Mutating a minibinder against ribosome-binding factor A

The target is ribosome-binding factor A from Bacteria candidate phyla, or one domain of it: MVSERRHKRIEGEILKIAAMTIETLKDPALRMTTITRVEITDDLKLAAVYYVSLKKSDYVQKHLKKVRGLLRNKIGKDLNLRYTPDIKFEYDKGLDYQMSMENIFKQIKNEESFRKDS

The starting binder has 67 residues: SKELIKEIEGIFKGMRKVIIQIEDVELAGDDEDAKKEVKKLRRRLKRLWKRKKKLGKILEEEEAANQ

Computed backbone of the complex, before any changes:
Amino acid sequence: MVSERRHKRIEGEILKIAAMTIETLKDPALRMTTITRVEITDDLKLAAVYYVSLKKSDYVQKHLKKVRGLLRNKIGKDLNLRYTPDIKFEYDKGLDYQMSMENIFKQIKNEESFRKDS
Amino acid sequence: SKELIKEIEGIFKGMRKVIIQIEDVELAGDDEDAKKEVKKLRRRLKRLWKRKKKLGKILEEEEAANQ
Repeated sequence: MVSERRHKRIEGEILKIAAMTIETLKDPALRMTTITRVEITDDLKLAAVYYVSLKKSDYVQKHLKKVRGLLRNKIGKDLNLRYTPDIKFEYDKGLDYQMSMENIFKQIKNEESFRKDS
Repeated sequence: SKELIKEIEGIFKGMRKVIIQIEDVELAGDDEDAKKEVKKLRRRLKRLWKRKKKLGKILEEEEAANQ
């Protein structure tokens, strides 16, 4: 069992390593792709690395498979975990939804303001 | 166009940098100064997201017109 603070620290460190790995590789297929967050299981054995991209999901996933091994190696060296977590890549639908909902709220608020003034 | 693609790639590079900055601030602490800096960085991330969405749509329309 790890503390909530340590668990969050591990997720943040994996995010940084993943983002820097993509930047260093200079893979043209990943230039329109950004790592947005990481969720690791309570047992620290599986990390979901979330991304957003303008490229199609299956195309991005194919190229991210090449990153997975390098990323696991860097995590093992940098974090000194008992077991190096396995990595899966997921599209960040939550962030996409969050940004969409924020725009809708702004539109509703502006319309209500306009109607009250008229 | 080739200039539009480079601009979009620059936006993604900017988003990666901002996300790393947010993580650096959050890993260093969670006091009020850190919370203020994260809010500023998230505002910057939101502006980059909006620009990415706008330019991404223009690129999609460009590619459709070239078919």

The site centers on a stretch of the target running from Arg31 to Thr36 and on nearby Val52 to Leu54. On one side, a target helix presents Leu15, Lys16, Ala19 and Glu23; on the other, a second presents Leu95, Asp96, Met99 and Glu102. The binder's first helix covers the center and the Leu15 side, while its second reaches the Leu95 side.

All structures and outcomes here are computed, so read every effect on binding as a prediction rather than a measurement. Each variant is built on, and compared with, the incumbent, the best design so far. Residues below belong to the binder unless marked as the target's.

1. Does the variant with glutamate 23 to glycine and aspartate 24 to isoleucine lose affinity for the target? Result: Yes, predicted affinity is lost, and the starting design stays. Glu23 rests against target Leu15 and Asp24 forms a salt bridge with target Lys16; Gly23 has no lasting contact and Ile24 only grazes the lysine. The missing charge pair may be responsible, or glycine may weaken the helix, but this variant cannot separate the two.

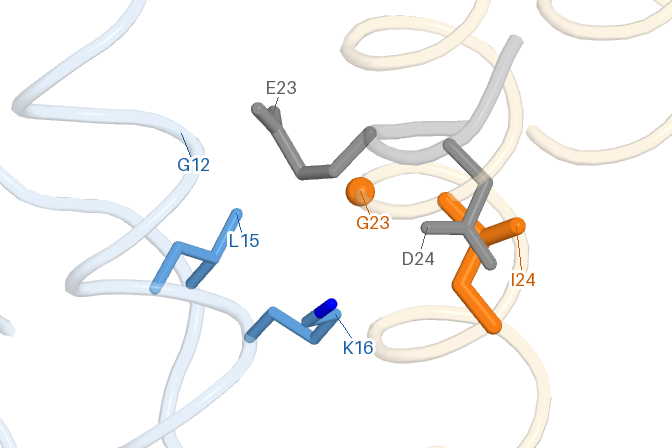
Glutamate 23 to glycine and aspartate 24 to isoleucine, with old side chains gray, new ones orange, and target Gly12, Leu15 and Lys16 blue. These views use one predicted model apiece and draw its polar contacts as dashes; some don't hold up in repeat predictions, and the text doesn't count them.

2. Do tryptophan 49 to tyrosine and glutamate 62 to valine push affinity up or down? Result: Neither direction, the prediction suggests, so neither is kept. Tyr49 retains tryptophan's contacts with target Leu95 and Met99 and hydrogen bonds to target Asp96, but gives up target Val52. The gain and loss may cancel. Position 62 makes no stable contact in either form.

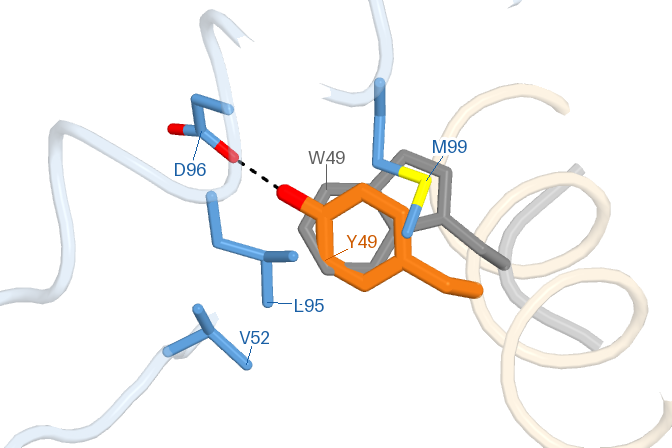
Tryptophan 49 to tyrosine, with target Val52, Leu95, Asp96 and Met99.

3. What do glutamate 9 to alanine and leucine 27 to arginine do to the interaction? Result: Nothing notable; the modeled interaction holds and the incumbent stays. Ala9 keeps target Arg31 but loses target Met32. Arg27 trades packing against target Arg9 for a salt bridge with target Glu13, a gain perhaps offset by repulsion from nearby target Lys16.

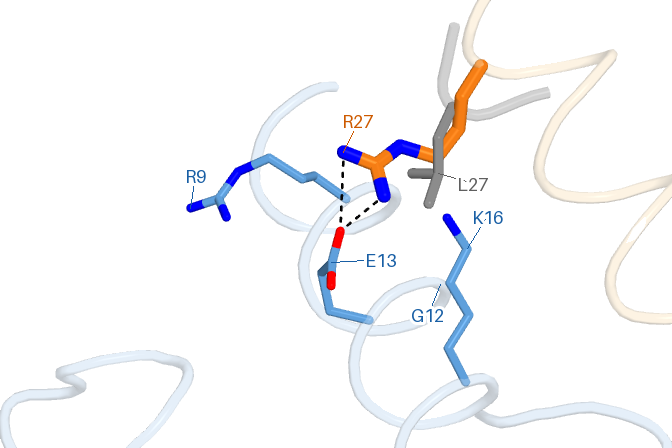
Leucine 27 to arginine, with target Arg9, Glu13 and Lys16.

4. Is the effect of leucine 45 to phenylalanine on affinity positive, negative, or null? Result: Positive in the prediction, and this variant becomes the incumbent. Leu45 has no consistent partner, whereas Phe45 reaches target Leu95 and Met99. The larger ring probably helps by covering hydrophobic surface that leucine leaves open.

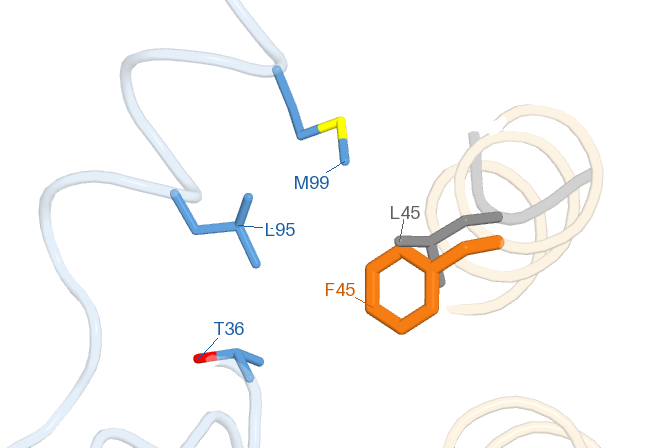
Leucine 45 to phenylalanine, with target Thr36, Leu95 and Met99.

5. Does the isoleucine 20 to valine variant lose affinity? Result: No, predicted affinity is preserved, though the mutation is not adopted. Ile20 lies against target Lys16, Ala19 and Met20. Valine, one carbon smaller, only brushes the first two, so close packing here appears dispensable in this design.

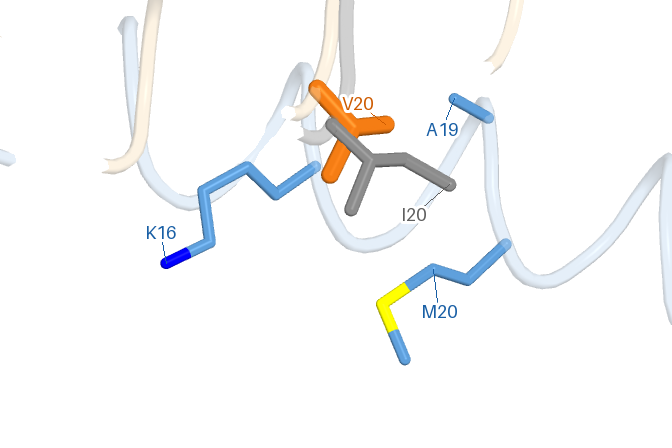
Isoleucine 20 to valine, with target Lys16, Ala19 and Met20.

6. In your opinion, do lysine 50 to tyrosine and lysine 52 to alanine push affinity up or down? Result: Up, as computed, and both join the incumbent. Lys50 sits near the like charge of target Lys106, while Tyr50 packs against target Met99. Ala52 gives up most of the old contact with target Leu54, and Phe45 now meets target Thr34 and Thr36 while leaving target Met99. Relief of repulsion and new packing are plausible causes, but neither mutation can be credited alone.

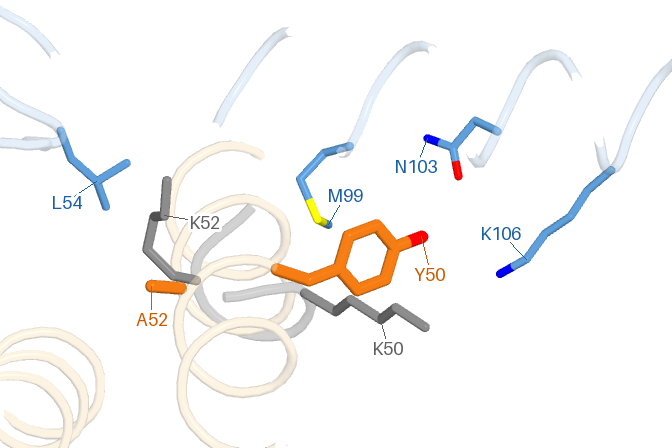
Lysine 50 to tyrosine and lysine 52 to alanine, with target Leu54, Met99 and Lys106.

7. What do glutamate 9 to aspartate and isoleucine 20 to valine do to the interaction? Result: They loosen the modeled interaction and are dropped. Asp9 gains a salt bridge with target Arg31 but loses target Met32, Val20 retreats from the target helix, and Lys13 loses its salt bridge with target Glu23. Since Ala9 and Val20 are each tolerated in earlier variants, the cost may come from aspartate, a poor helix former, or from the combined losses.

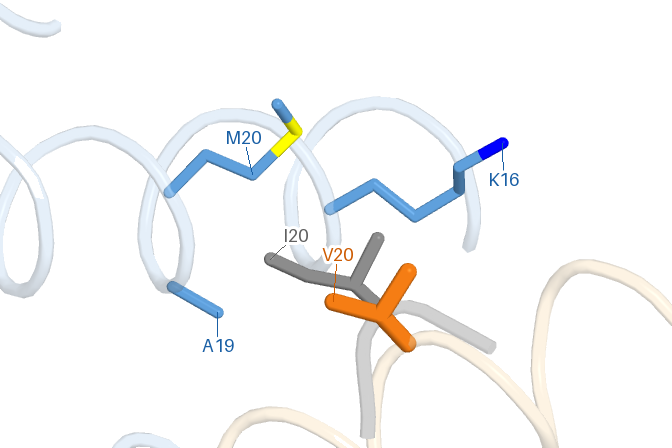
Isoleucine 20 to valine, beside target Lys16, Ala19 and Met20.

8. Is the effect of tryptophan 49 to tyrosine with tyrosine 50 to arginine positive, negative, or null? Result: Positive for predicted affinity, and both are carried forward. Like the tryptophan, Tyr49 contacts target Val52 and Leu95 and hydrogen bonds to target Asp96. It leaves target Leu54 but adds packing against target Asp96 and Met99 and a hydrogen bond to target Tyr91. Arg50 keeps the contact with target Met99. The Tyr49 hydroxyl seems to suit this partly polar patch, yet variant 2 shows no gain with it, so any benefit may depend on its neighbors.

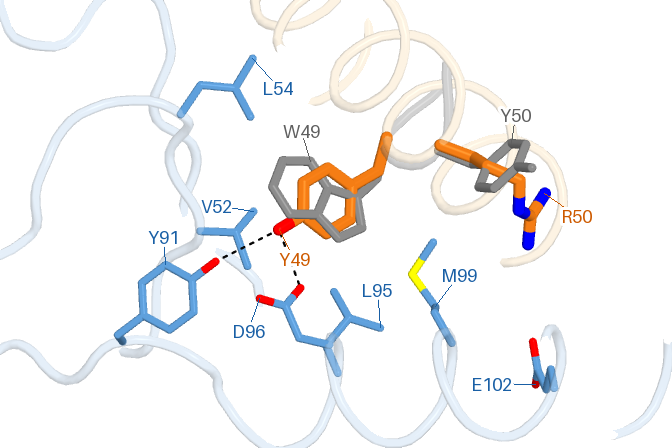
Tryptophan 49 to tyrosine and tyrosine 50 to arginine, with target Val52, Tyr91, Leu95, Asp96 and Met99.

9. Does the isoleucine 8 to alanine variant lose affinity? Result: No, computed affinity is preserved, and the incumbent stands. Alanine still touches target Met32 as isoleucine does, which suggests that the extra bulk contributes little.

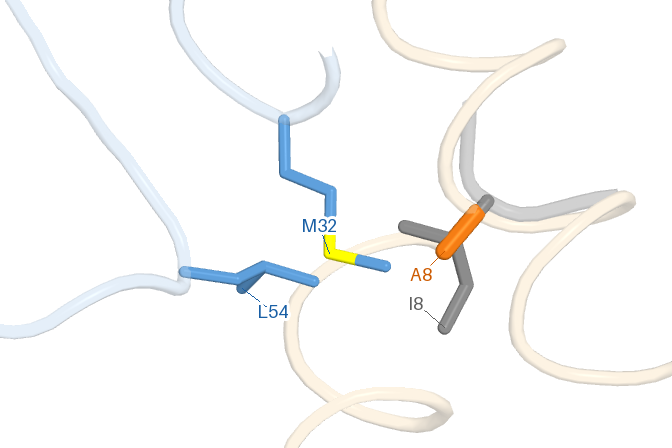
Isoleucine 8 to alanine, with target Met32 and Leu54.

10. Which way do alanine 52 to arginine and glycine 56 to glutamine push affinity? Result: Down, in the prediction, so both are discarded. The original small residues just skim target Leu54. Gln56 packs against it, while Arg52 makes only glancing contact with target Val52, Ser53 and Tyr91. Elsewhere, Arg16 loses target Ile22 and Ile19 loses target Thr36, although other contacts form. The added bulk may shift how the binder sits.

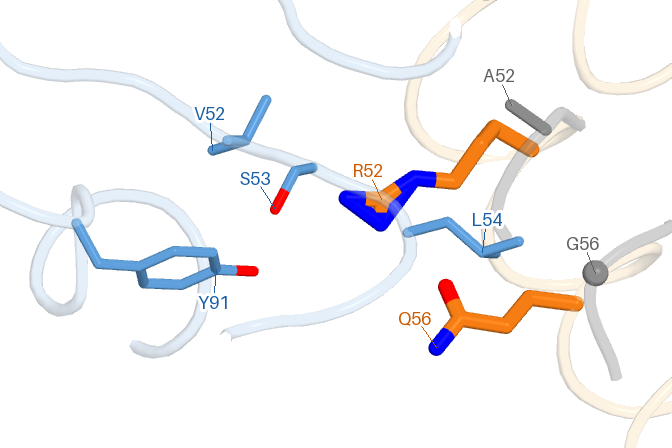
Alanine 52 to arginine and glycine 56 to glutamine, with target Val52, Ser53, Leu54 and Tyr91.

11. What does glutamate 23 to serine do to the interaction? Result: Nothing notable; it is predicted to hold, and Glu23 stays. Glutamate touches target Gly12 and Leu15, while serine touches target Leu15 and Lys16. This position apparently needs neither a long side chain nor a negative charge.

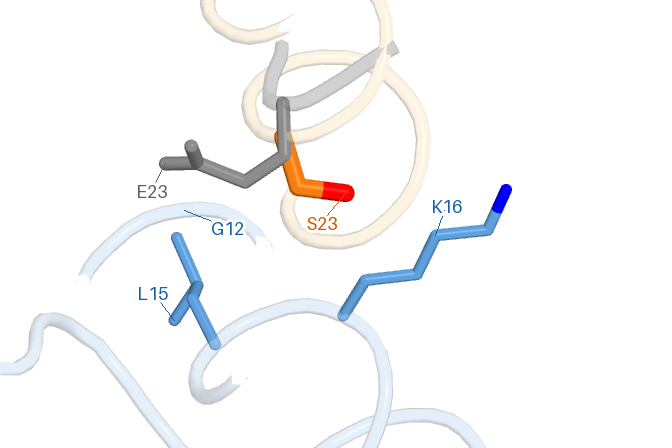
Glutamate 23 to serine, with target Gly12, Leu15 and Lys16.

12. Is the effect of aspartate 30 to glutamate on affinity positive, negative, or null? Result: Null, as modeled, leaving the incumbent unchanged. Asp30 lies in a loop with no stable partner, and the longer glutamate scarcely reaches target Lys8. Lys53 loses its salt bridge with target Asp96 at no evident cost.

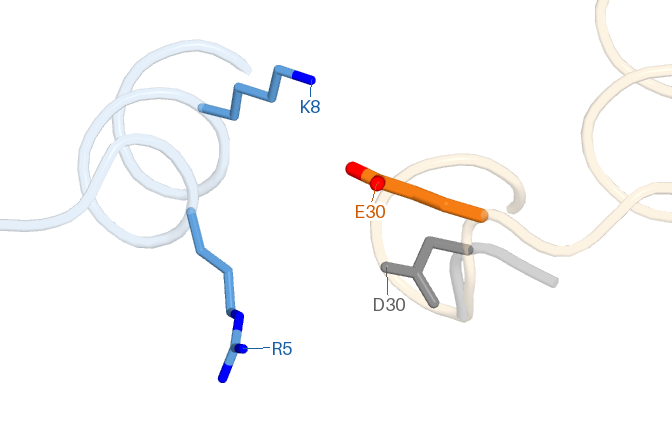
Aspartate 30 to glutamate, with target Arg5 and Lys8.

13. Does the variant with phenylalanine 12 to tyrosine and aspartate 30 to asparagine lose affinity? Result: No, predicted affinity is preserved, but neither mutation is kept. Phe12 nestles among target Met32, Thr33, Thr34, Ser53 and Leu54. Tyrosine occupies much the same spot and hydrogen bonds to the backbone of target Leu54, which may only repay the cost of taking its hydroxyl out of water. Position 30 stays unengaged.

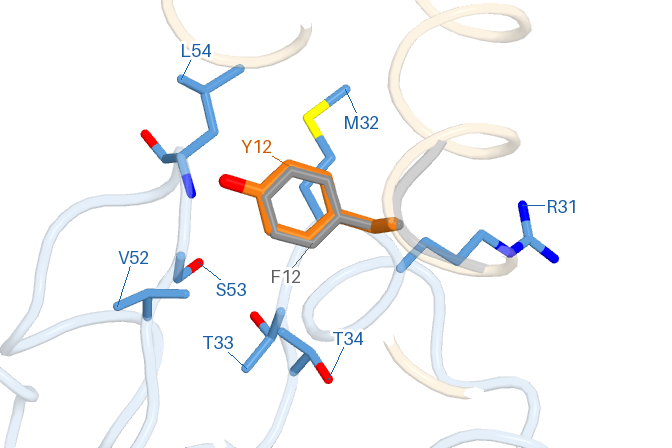
Phenylalanine 12 to tyrosine, with target Arg31 to Thr34 and Val52 to Leu54.

14. Would you expect arginine 50 to phenylalanine to push affinity up or down? Result: Neither direction, it seems from the prediction, and Arg50 remains. Both side chains lie against target Met99. The ring adds target Asn103, but Lys46 loses its salt bridge with target Glu102, possibly an even trade.

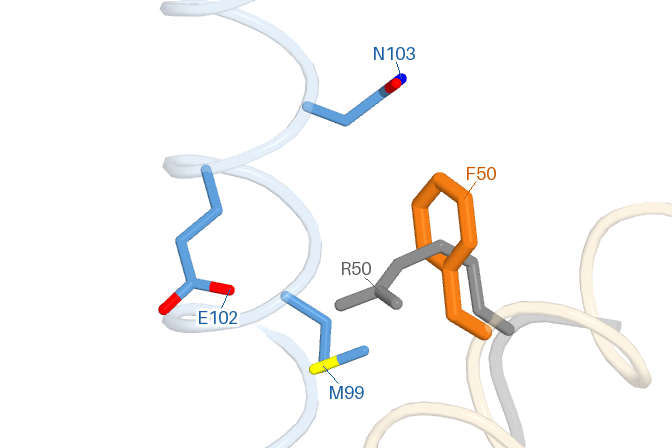
Arginine 50 to phenylalanine, with target Met99, Glu102 and Asn103.

15. What do arginine 16 to phenylalanine and glutamate 23 to lysine do to the interaction? Result: Nothing notable; the computed interaction holds, as does the incumbent. Arg16 makes a salt bridge with target Glu23 and a hydrogen bond to the backbone of target Thr33. Phe16 instead packs against target Ala19, Met20 and Glu23, which may compensate. Lys23 keeps target Leu15 and exchanges target Gly12 for target Lys16.

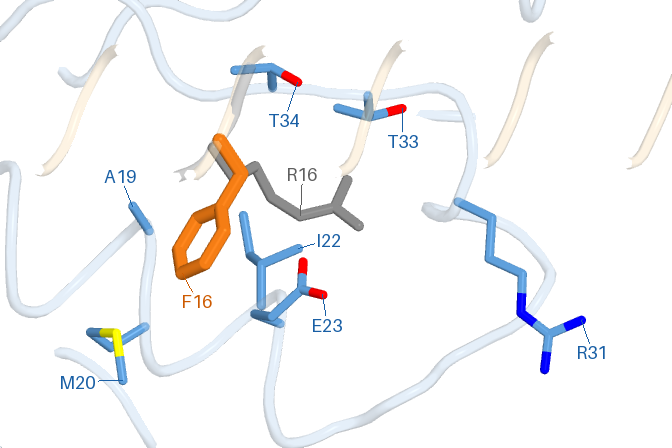
Arginine 16 to phenylalanine, with target Ala19, Met20, Glu23 and Thr33.

16. Is the effect of phenylalanine 12 to tyrosine with methionine 15 to glutamine positive, negative, or null? Result: Negative for predicted affinity, so the pair is rejected. Tyr12 again bonds to the backbone of target Leu54. Gln15 keeps methionine's contact with target Thr34 and adds a hydrogen bond, but Phe45 loses that threonine, Ile19 loses target Thr36 and Ile5 loses target Met32. Because Tyr12 is tolerated in variant 13, the likelier cause is a polar glutamine unsettling the hydrophobic packing.

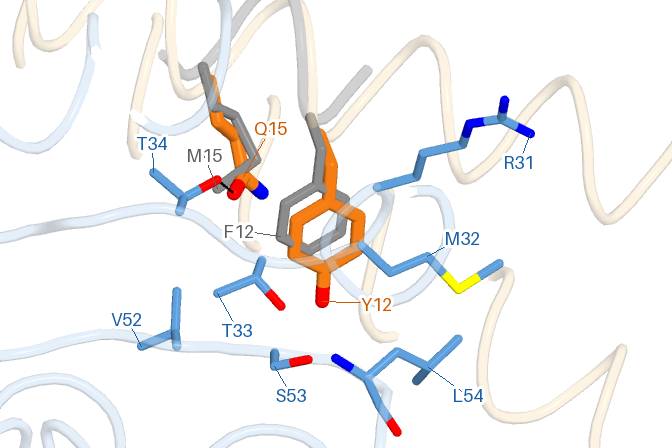
Phenylalanine 12 to tyrosine and methionine 15 to glutamine, with target Met32, Thr34 and Leu54.

17. Does the isoleucine 20 to leucine variant lose affinity? Result: No, modeled affinity is preserved, and Ile20 is retained. Both isomers contact target Lys16, Ala19 and Met20, so this surface seems indifferent to where the side chain branches.

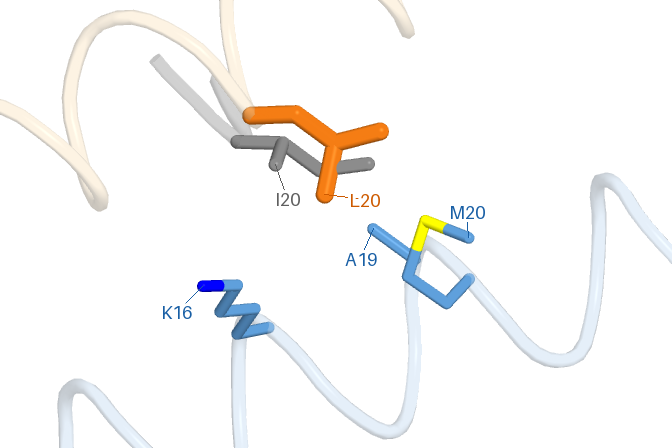
Isoleucine 20 to leucine, with target Lys16, Ala19 and Met20.

18. Do isoleucine 20 to valine and glutamate 60 to alanine push affinity up or down? Result: Neither, as computed, and the incumbent is unchanged. Val20 holds on to target Lys16 but releases target Ala19 and Met20, apparently at little cost. Neither residue at position 60 engages the target steadily.

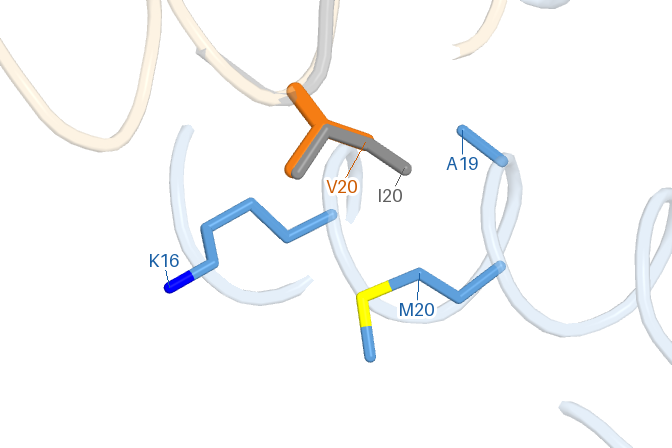
Isoleucine 20 to valine, near target Lys16, Ala19 and Met20.

19. What do glycine 14 to glutamine and isoleucine 20 to valine do to the interaction? Result: Nothing notable; the predicted interaction holds, and neither is adopted. Val20 keeps only light contact with target Lys16 and Ala19, and position 14 has no regular partner before or after. Glutamine generally favors a helix more than glycine does, but no net benefit appears.

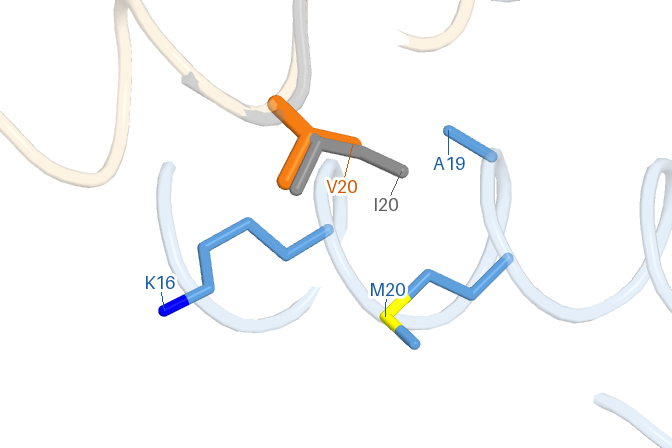
Isoleucine 20 to valine, alongside target Lys16, Ala19 and Met20.

The best design is variant 8: SKELIKEIEGIFKGMRKVIIQIEDVELAGDDEDAKKEVKKLRRRFKRLYRRAKKLGKILEEEEAANQ

Relative to the start, it carries leucine 45 to phenylalanine, tryptophan 49 to tyrosine, lysine 50 to arginine and lysine 52 to alanine, all in the second helix. It is predicted to bind far better than the starting design, and its interface is modeled with confidence.

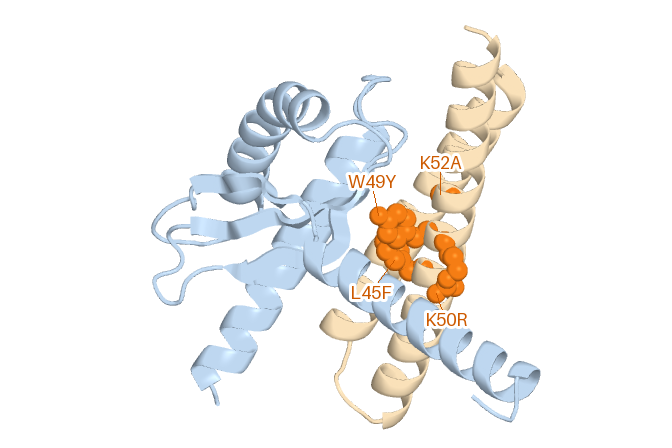
The final complex, with the target pale blue, the binder pale orange, and side chains that differ from the start as orange spheres.

For this target, the predictions favor a first helix that sets an aromatic ring at position 12 between target Met32 and Leu54, with hydrophobic Met15 and Ile19 over target Thr34 and Thr36. Around them, Lys13 and Arg16 pair with target Glu23, and Asp24 with target Lys16, although phenylalanine at 16 is tolerated alongside Lys23. Position 20 accepts isoleucine, leucine and usually valine, and positions 8 and 23 accept smaller residues.

On the second helix, they favor phenylalanine at 45 and, together, a tyrosine at 49 that hydrogen bonds to target Tyr91 and Asp96 and an arginine or phenylalanine at 50 that covers target Met99. They disfavor bulky residues at both 52 and 56, Gly23 with Ile24, Asp9 with Val20, and Gln15 with Tyr12; each warning rests on a pair of mutations. A new hydrogen bond or salt bridge does not reliably raise predicted affinity, so check what packing is lost around it.